# Recognition of a WYL domain-containing protein by an antibody Fv

The target is a WYL domain-containing protein from Sphingomonadales.

Target sequence: MLFENDNGAETALREGIARKRCVSAVYNKRTVIVAPHQMFERHGDLFVRGVTVEIDGQKPREAKMGTFKLAGLKDVEITRKLFRPQADLLAAAEPHAADNVLTAVS

Starting heavy (HC) and light (LC) chains, each numbered sequentially: VH: EVQLLESGPGLVKPSQTLSLTCTVSGGSITEEGTKLSWIRQHPGKGLEWIGYIKHSVLKDYNPSLKSRVAMSVDTSKNQFSLTLSSVTAADTAVYYCARRKYGGKLRNIWGQGTLVTVSS VL: DIQMTQSPSSLSASVGDRVTIACRASQSIILNLNWYQQKPGKAPKLLIYAVSFLSSGVPSRFSGSGSGTDFTLTISSVRPEDFATYFCQQSLIADYTFGQGTKVDIK

Predicted starting complex, target first:
């Protein structure tokens, strides 16, 4: 279903995962660039595991795999910034038994 | 009601820097979900995206122009600007600024355009 | 980058004709396709976004369809005010490339 104001969030994240391109978004009132690695569903909610590459234009000191609820991501757009999958960080992000993985970097 | 207006010199000599300003009225350029863009249209040709500033902090530029282009925001004047250095006749175009705001209705508003001619 | 190719480059139509314009992307853009209308001496105006959604104030004789790489703009019954150049644009990824345009002349 296409919504006028949030039509692209799931699509952009799925494409970012498939193309290994970062996405830009607003999360907790901050502008972030995220390297999306895995999308999953848990109890009816959609989530993305990803590495934050920038926060408000600044590179974080250390790369970490975070978990983002899609409902908390605003203005999600795919960018031209490529990333290499960080498989070790993704593997260390142990899935919950209720997680239904929808797509991931290959 | 959002409106955009481009301003700047219509004639620029080769090797100089082209500078344009877009004045936005009827909406803040710092509102959440704001994306500010420059686009140009060469005579008798199609449209070319130049770059954007998203949320006042995230910038990206057309790779073919990246080494010569810069964009900035002046929040106190509700304006954003374009500079393009080392211009040649190939940079002659109508230059448009554009704004879209995410959240609510998708709005994509363009300025009227300003012709910049690069000539000796 | 994603290349956008329009066809035809120009066409002539009489008032009341059905007009179709094709747009092809060099790789899948899913549903990330906009159409713009540009009248002589004016800025482009967003006509359709996300393939098929009409921008505010756009008459219902305009419609869009397609997905993936192949897209179509249709004017079901052309009016004199539809004389313009039409551009498609991919909105999936930055550089947001445009088609070369289709000029529609009214006979």

All structures and changes in binding described here are computed, not measured.

## The HC loops and the target's acidic patch

The first variant combines HC p.Leu58Ser and HC p.Tyr102Met. The leucine rests against target Thr31 and Ile33, the tyrosine against target Lys74 and Asp75. The predicted outcome is a large loss of affinity. No reliable pose emerges, perhaps because two broad contact surfaces are altered at once.

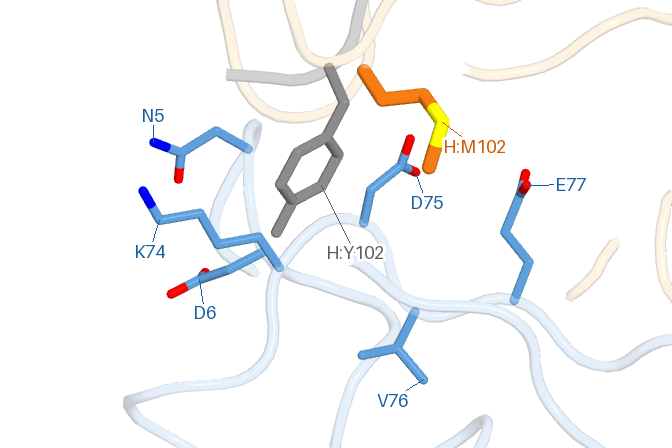
HC p.Tyr102Met laid onto the earlier pose near target Lys74 and Asp75, with the old side chain gray, the new orange and the target's residues blue. These views use one predicted model apiece and draw its polar contacts as dashes; some don't hold up in repeat predictions, and the text doesn't count them.

Next come HC p.Lys54Tyr and HC p.Leu106Phe. The lysine forms salt bridges with target Asp75 and Glu77 and hydrogen-bonds to Ser24 and the Asp75 backbone; the leucine grazes target Glu4. The computed verdict is strongly unfavorable. The pose is again uncertain. Removing a positive charge from between two carboxylates is the likelier cause, though neither swap is isolated.

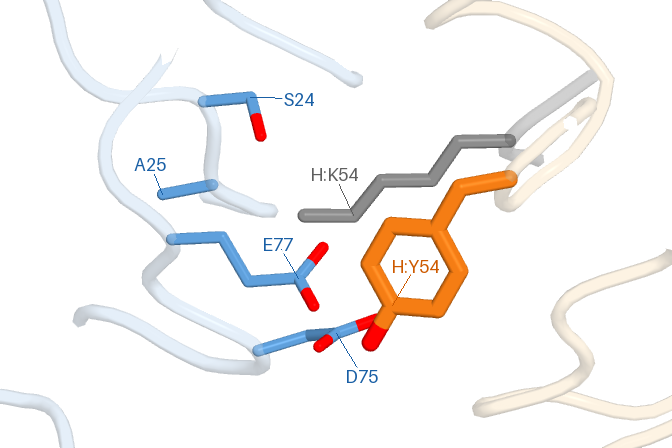
HC p.Lys54Tyr laid onto the earlier pose, beside target Ser24, Asp75 and Glu77.

## The interface around target Thr31 and Ile78

HC p.His55Asn replaces a ring that touches target Val26 and hydrogen-bonds to Thr31 and Asp75, while LC p.Ala94Ile replaces a methyl group against target Arg80. The pair appears beneficial to predicted binding and becomes the incumbent. HC Asn55 keeps the Thr31 bond. LC Ile94 lies along target Glu77 and Thr79 and makes a backbone-to-backbone hydrogen bond with Ile78, while HC Trp49 and LC Asp95 reach Arg80. A closer fit along this stretch may explain the gain.

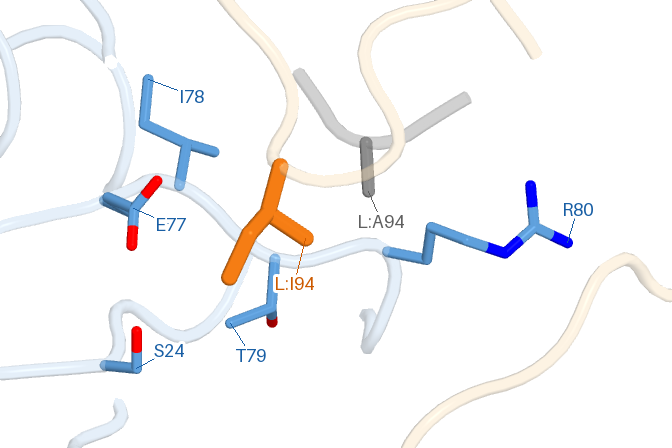
LC p.Ala94Ile beside target Glu77, Ile78, Thr79 and Arg80.

## The target's N-terminal segment

HC p.Leu106Ile alters a contact with target Met1 and Glu4, and LC p.Ala50Ser one with target Asp6. With both installed, the Fv is expected to be an equivalent binder, so the incumbent stays. HC Ile106 loses steady contact, but LC Ser50 hydrogen-bonds to Asp6 and HC Arg107 meets target Phe3, possibly compensating.

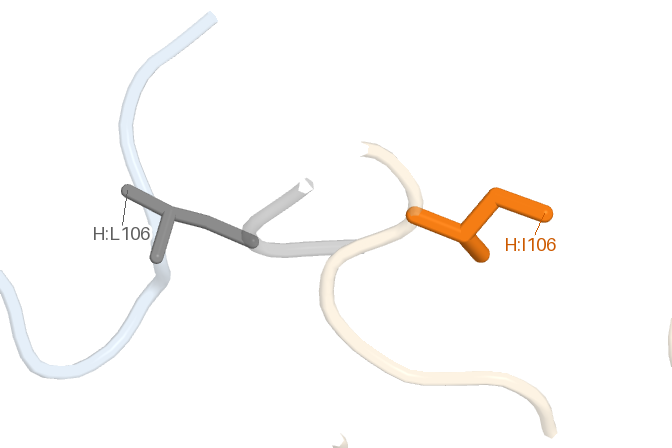
HC p.Leu106Ile with the old binder laid onto the new pose, where no target residue is near enough to draw.

HC p.Glu32Ile changes a residue lying against target Val26, and LC p.Asn32Lys one hydrogen-bonded to target Asn7. This variant is predicted to engage the target more tightly than the incumbent, and replaces it. HC Ile32 keeps the Val26 contact, LC Lys32 only brushes target Glu4, and LC Ile94 now nestles against Ile78. Isoleucine plausibly suits valine better than a carboxylate does, and both swaps make the binder more positive toward an acidic surface.

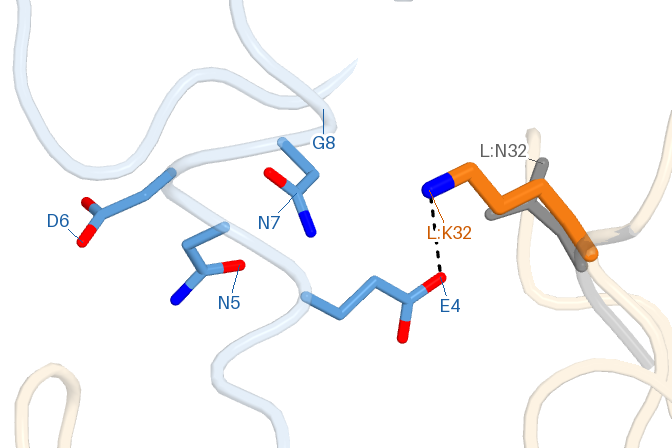
LC p.Asn32Lys near target Glu4, Asp6 and Asn7.

## Aliphatic contacts across both chains

LC p.Ile30Leu and LC p.Ile93Leu affect contacts with target Glu15 and Ile78, respectively. Once they are in the sequence, predicted affinity is essentially unchanged, and the incumbent stays. Both contacts survive; LC Leu93 adds target Arg21, while HC Leu106 leaves Phe3 and Glu4. These sites seem to accept either isomer.

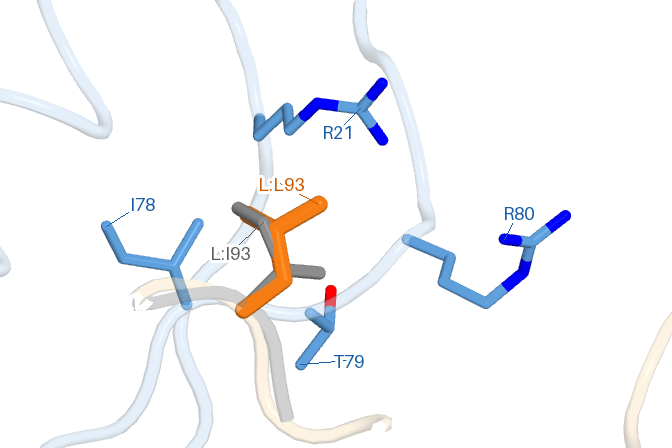
LC p.Ile93Leu beside target Arg21 and Ile78.

LC p.Ile93Leu, at the Ile78 contact, is then paired with LC p.Leu31Ser, at a position without a steady partner. The prediction is no real change in affinity, and neither is kept. LC Leu93 again spans target Arg21 and Ile78, and LC Ser31 stays clear, suggesting that position contributes little.

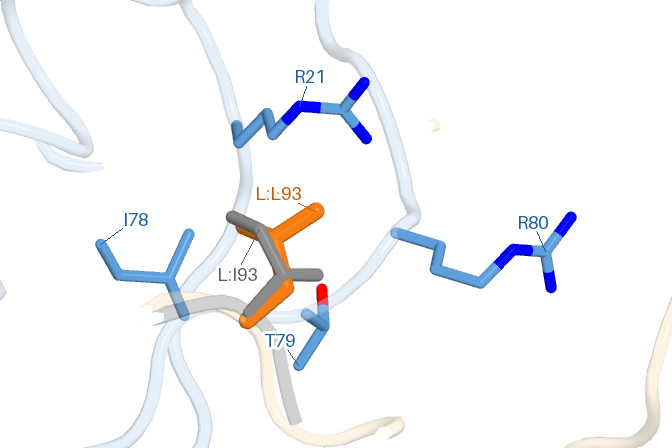
LC p.Ile93Leu with target Arg21, Ile78 and Arg80.

HC p.Leu58Ile, against target Ile33, joins LC p.Ile30Leu, against target Glu15. The computed call is neutral, leaving the incumbent in place. Both contacts persist and HC Ile58 adds target Thr31, so similar nonpolar bulk apparently suffices.

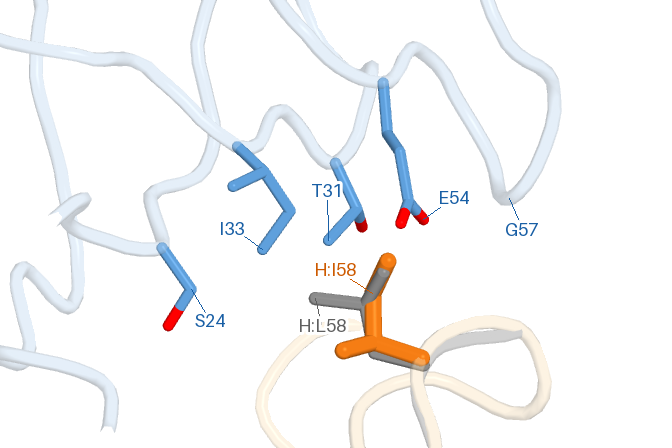
HC p.Leu58Ile beside target Thr31 and Ile33.

HC p.Arg107Ile changes a residue with no lasting target contact, alongside LC p.Ile93Leu at target Ile78. The combination appears detrimental to predicted binding. LC Leu93 still meets Ile78, but HC Trp49, Asn55 and Leu106 lose their packing against target Arg80, Thr31 and Phe3. Since LC Leu93 is tolerated elsewhere, suspicion falls on losing the arginine, which may support its loop or offer long-range attraction.

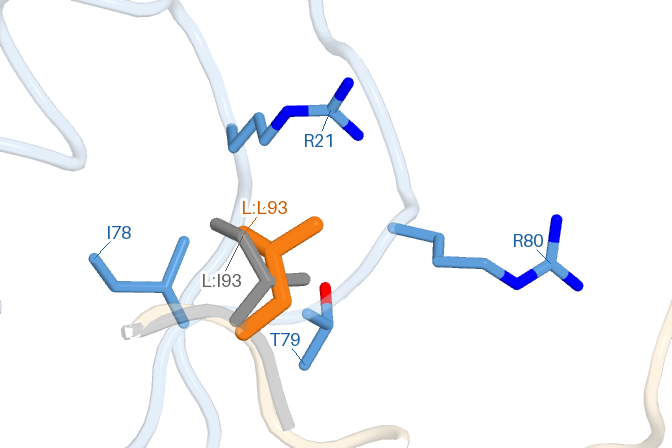
LC p.Ile93Leu near target Ile78 and Thr79.

## Around target Met1 and Lys74 to Glu77

LC p.Ser56Gly removes a side chain that skims target Met1, and LC p.Tyr96Phe removes a hydroxyl bonded to target Glu77. The resulting Fv is modelled as an equivalent binder and is not adopted. Neither new residue holds a contact. The hydrogen bond may be dispensable because Glu77 has charged HC partners.

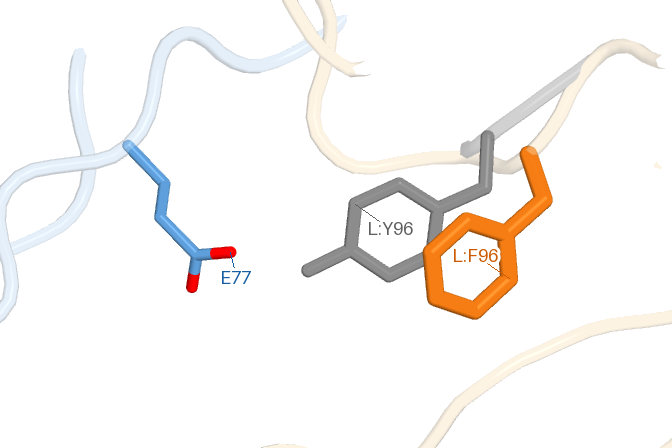
LC p.Tyr96Phe beside target Glu77.

HC p.Gly33Tyr and LC p.Ser56Pro replace residues in marginal contact with target Asp75 and Met1, respectively. The variant is expected to bind about as tightly as the incumbent, which stays. HC Tyr33 covers target Val26 and Lys74, HC Ile32 reaches Lys29, and LC Pro56 finds no partner. Lost contacts of HC Trp49 with Arg80 and LC Ile94 with Thr79 may offset the additions.

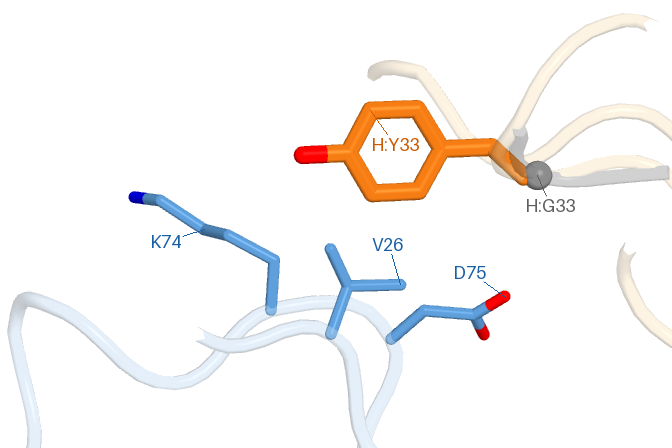
HC p.Gly33Tyr beside target Val26, Lys74 and Asp75.

HC p.Tyr102Phe changes the ring against target Asp75, and HC p.Gly103Ser a residue grazing target Phe3. With both present, predicted affinity is lower. HC Phe102 touches Asp75 and Asp6, HC Ser103 makes no steady contact, and HC Leu106 leaves Glu4. The hydroxyl may matter among these carboxylates, or the loop may need glycine's flexibility.

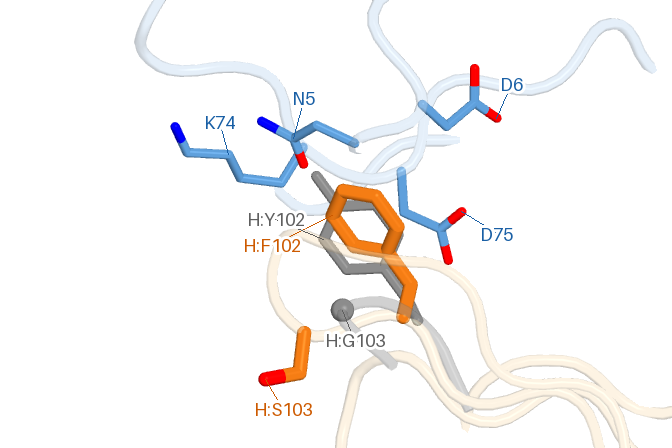
HC p.Tyr102Phe and HC p.Gly103Ser near target Asp6, Lys74 and Asp75.

HC p.Tyr102Gly and LC p.Ile93Val shrink the residues facing target Asp75 and Ile78. The predicted result is a large loss of affinity. LC Val93 keeps Ile78 and adds Arg80, but HC Gly102 scarcely reaches Asp75, whose salt bridges with HC Lys54 and Arg100 disappear. The ring probably helps hold that network together.

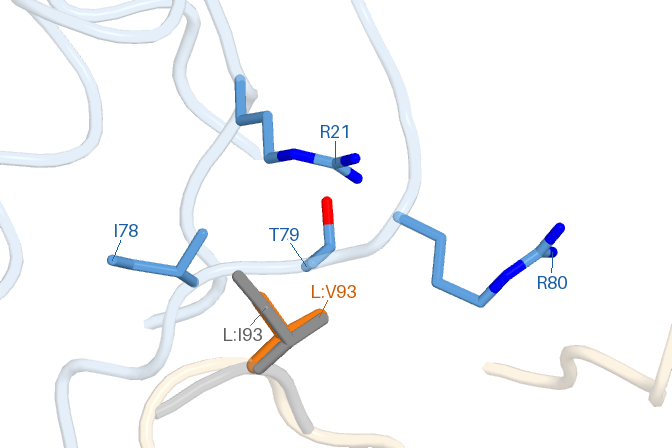
LC p.Ile93Val beside target Ile78 and Arg80.

## The target's Ile78 to Arg80 stretch

HC p.Leu106Asp, facing target Phe3 and Glu4, accompanies LC p.Ile93Ala, facing target Ile78. The computed assessment is unfavorable. HC Asp106 disengages, LC Ala93 only brushes Glu77 and Ile78, and the pose shifts. The LC gains target Thr11 and Ala12, but the HC Asp60 bridge to Arg80 and the LC Ser28 bond to Arg19 break. Repulsion from Glu4 and lost nonpolar bulk are both plausible causes.

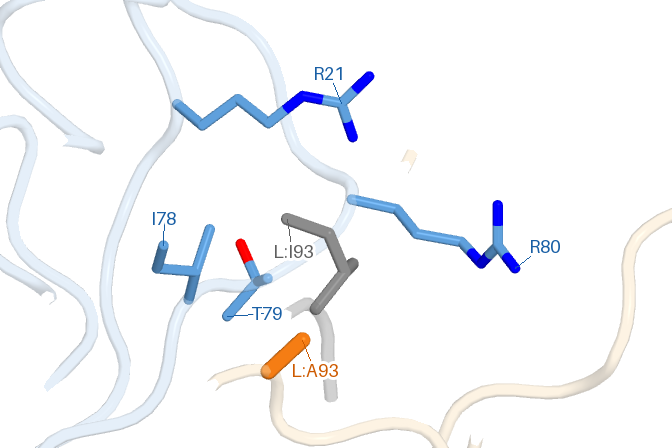
LC p.Ile93Ala near target Arg21 and Ile78.

HC p.Tyr61Phe alters a faint contact with target Arg80, and LC p.Asp95Asn neutralizes a salt-bridge partner of that arginine. The pair appears harmful to predicted binding. HC Phe61 remains peripheral, LC Asn95 lets go, and HC Trp49 loses Arg80, which now sits near the like-charged HC Lys66. The missing negative charge is the likelier explanation.

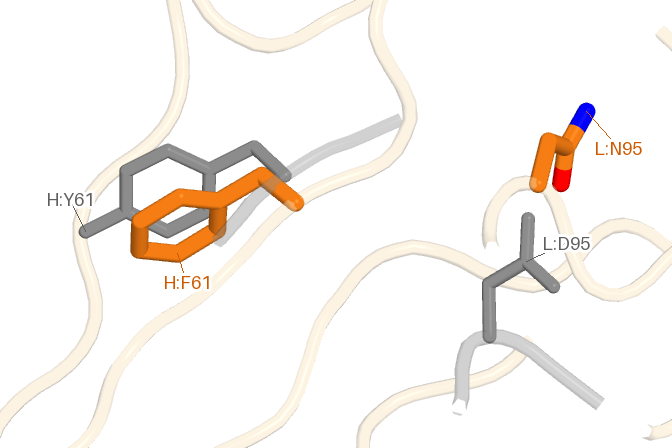
LC p.Asp95Asn and HC p.Tyr61Phe with the old binder laid onto the new pose, with no target residue close enough to draw.

## What the target asks of a binder

The best design carries HC p.Glu32Ile, HC p.His55Asn, LC p.Asn32Lys and LC p.Ala94Ile. It is predicted to bind better than the start, through a confidently modelled interface.

Its sequence: VH: EVQLLESGPGLVKPSQTLSLTCTVSGGSITEIGTKLSWIRQHPGKGLEWIGYIKNSVLKDYNPSLKSRVAMSVDTSKNQFSLTLSSVTAADTAVYYCARRKYGGKLRNIWGQGTLVTVSS VL: DIQMTQSPSSLSASVGDRVTIACRASQSIILKLNWYQQKPGKAPKLLIYAVSFLSSGVPSRFSGSGSGTDFTLTISSVRPEDFATYFCQQSLIIDYTFGQGTKVDIK

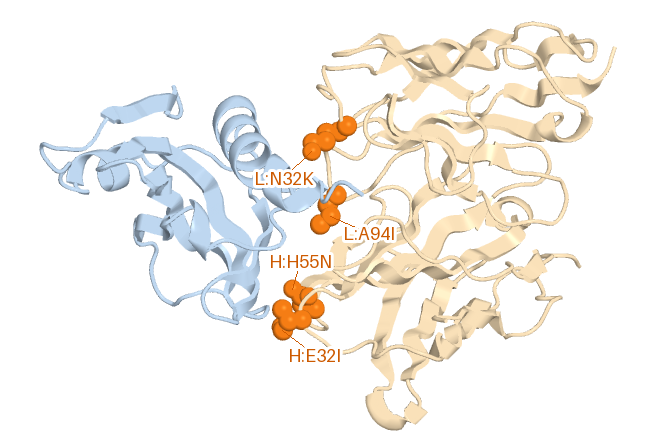
The final complex, with the target pale blue, the binder pale orange and side chains that differ from the start as orange spheres.

The predictions favor complementary charges: HC Lys35, Lys54 and Arg100 at the target's Asp75 and Glu77 patch, with HC Tyr102 alongside, and HC Asp60, LC Asp1 and LC Asp95 around target Arg80. They favor sizeable aliphatic side chains at LC 93 and 94 along target Ile78, at HC 58 against Ile33 and at HC 32 against Val26, with a hydrogen-bonding residue at HC 55 for Thr31. Leucine and isoleucine seem interchangeable at LC 30, LC 93 and HC 58.

Although swaps are only assessed in pairs, the predictions argue against removing the charge at HC Lys54, HC Arg107 or LC Asp95, replacing HC Tyr102, shrinking LC Ile93, or placing an acid at HC 106 near target Glu4.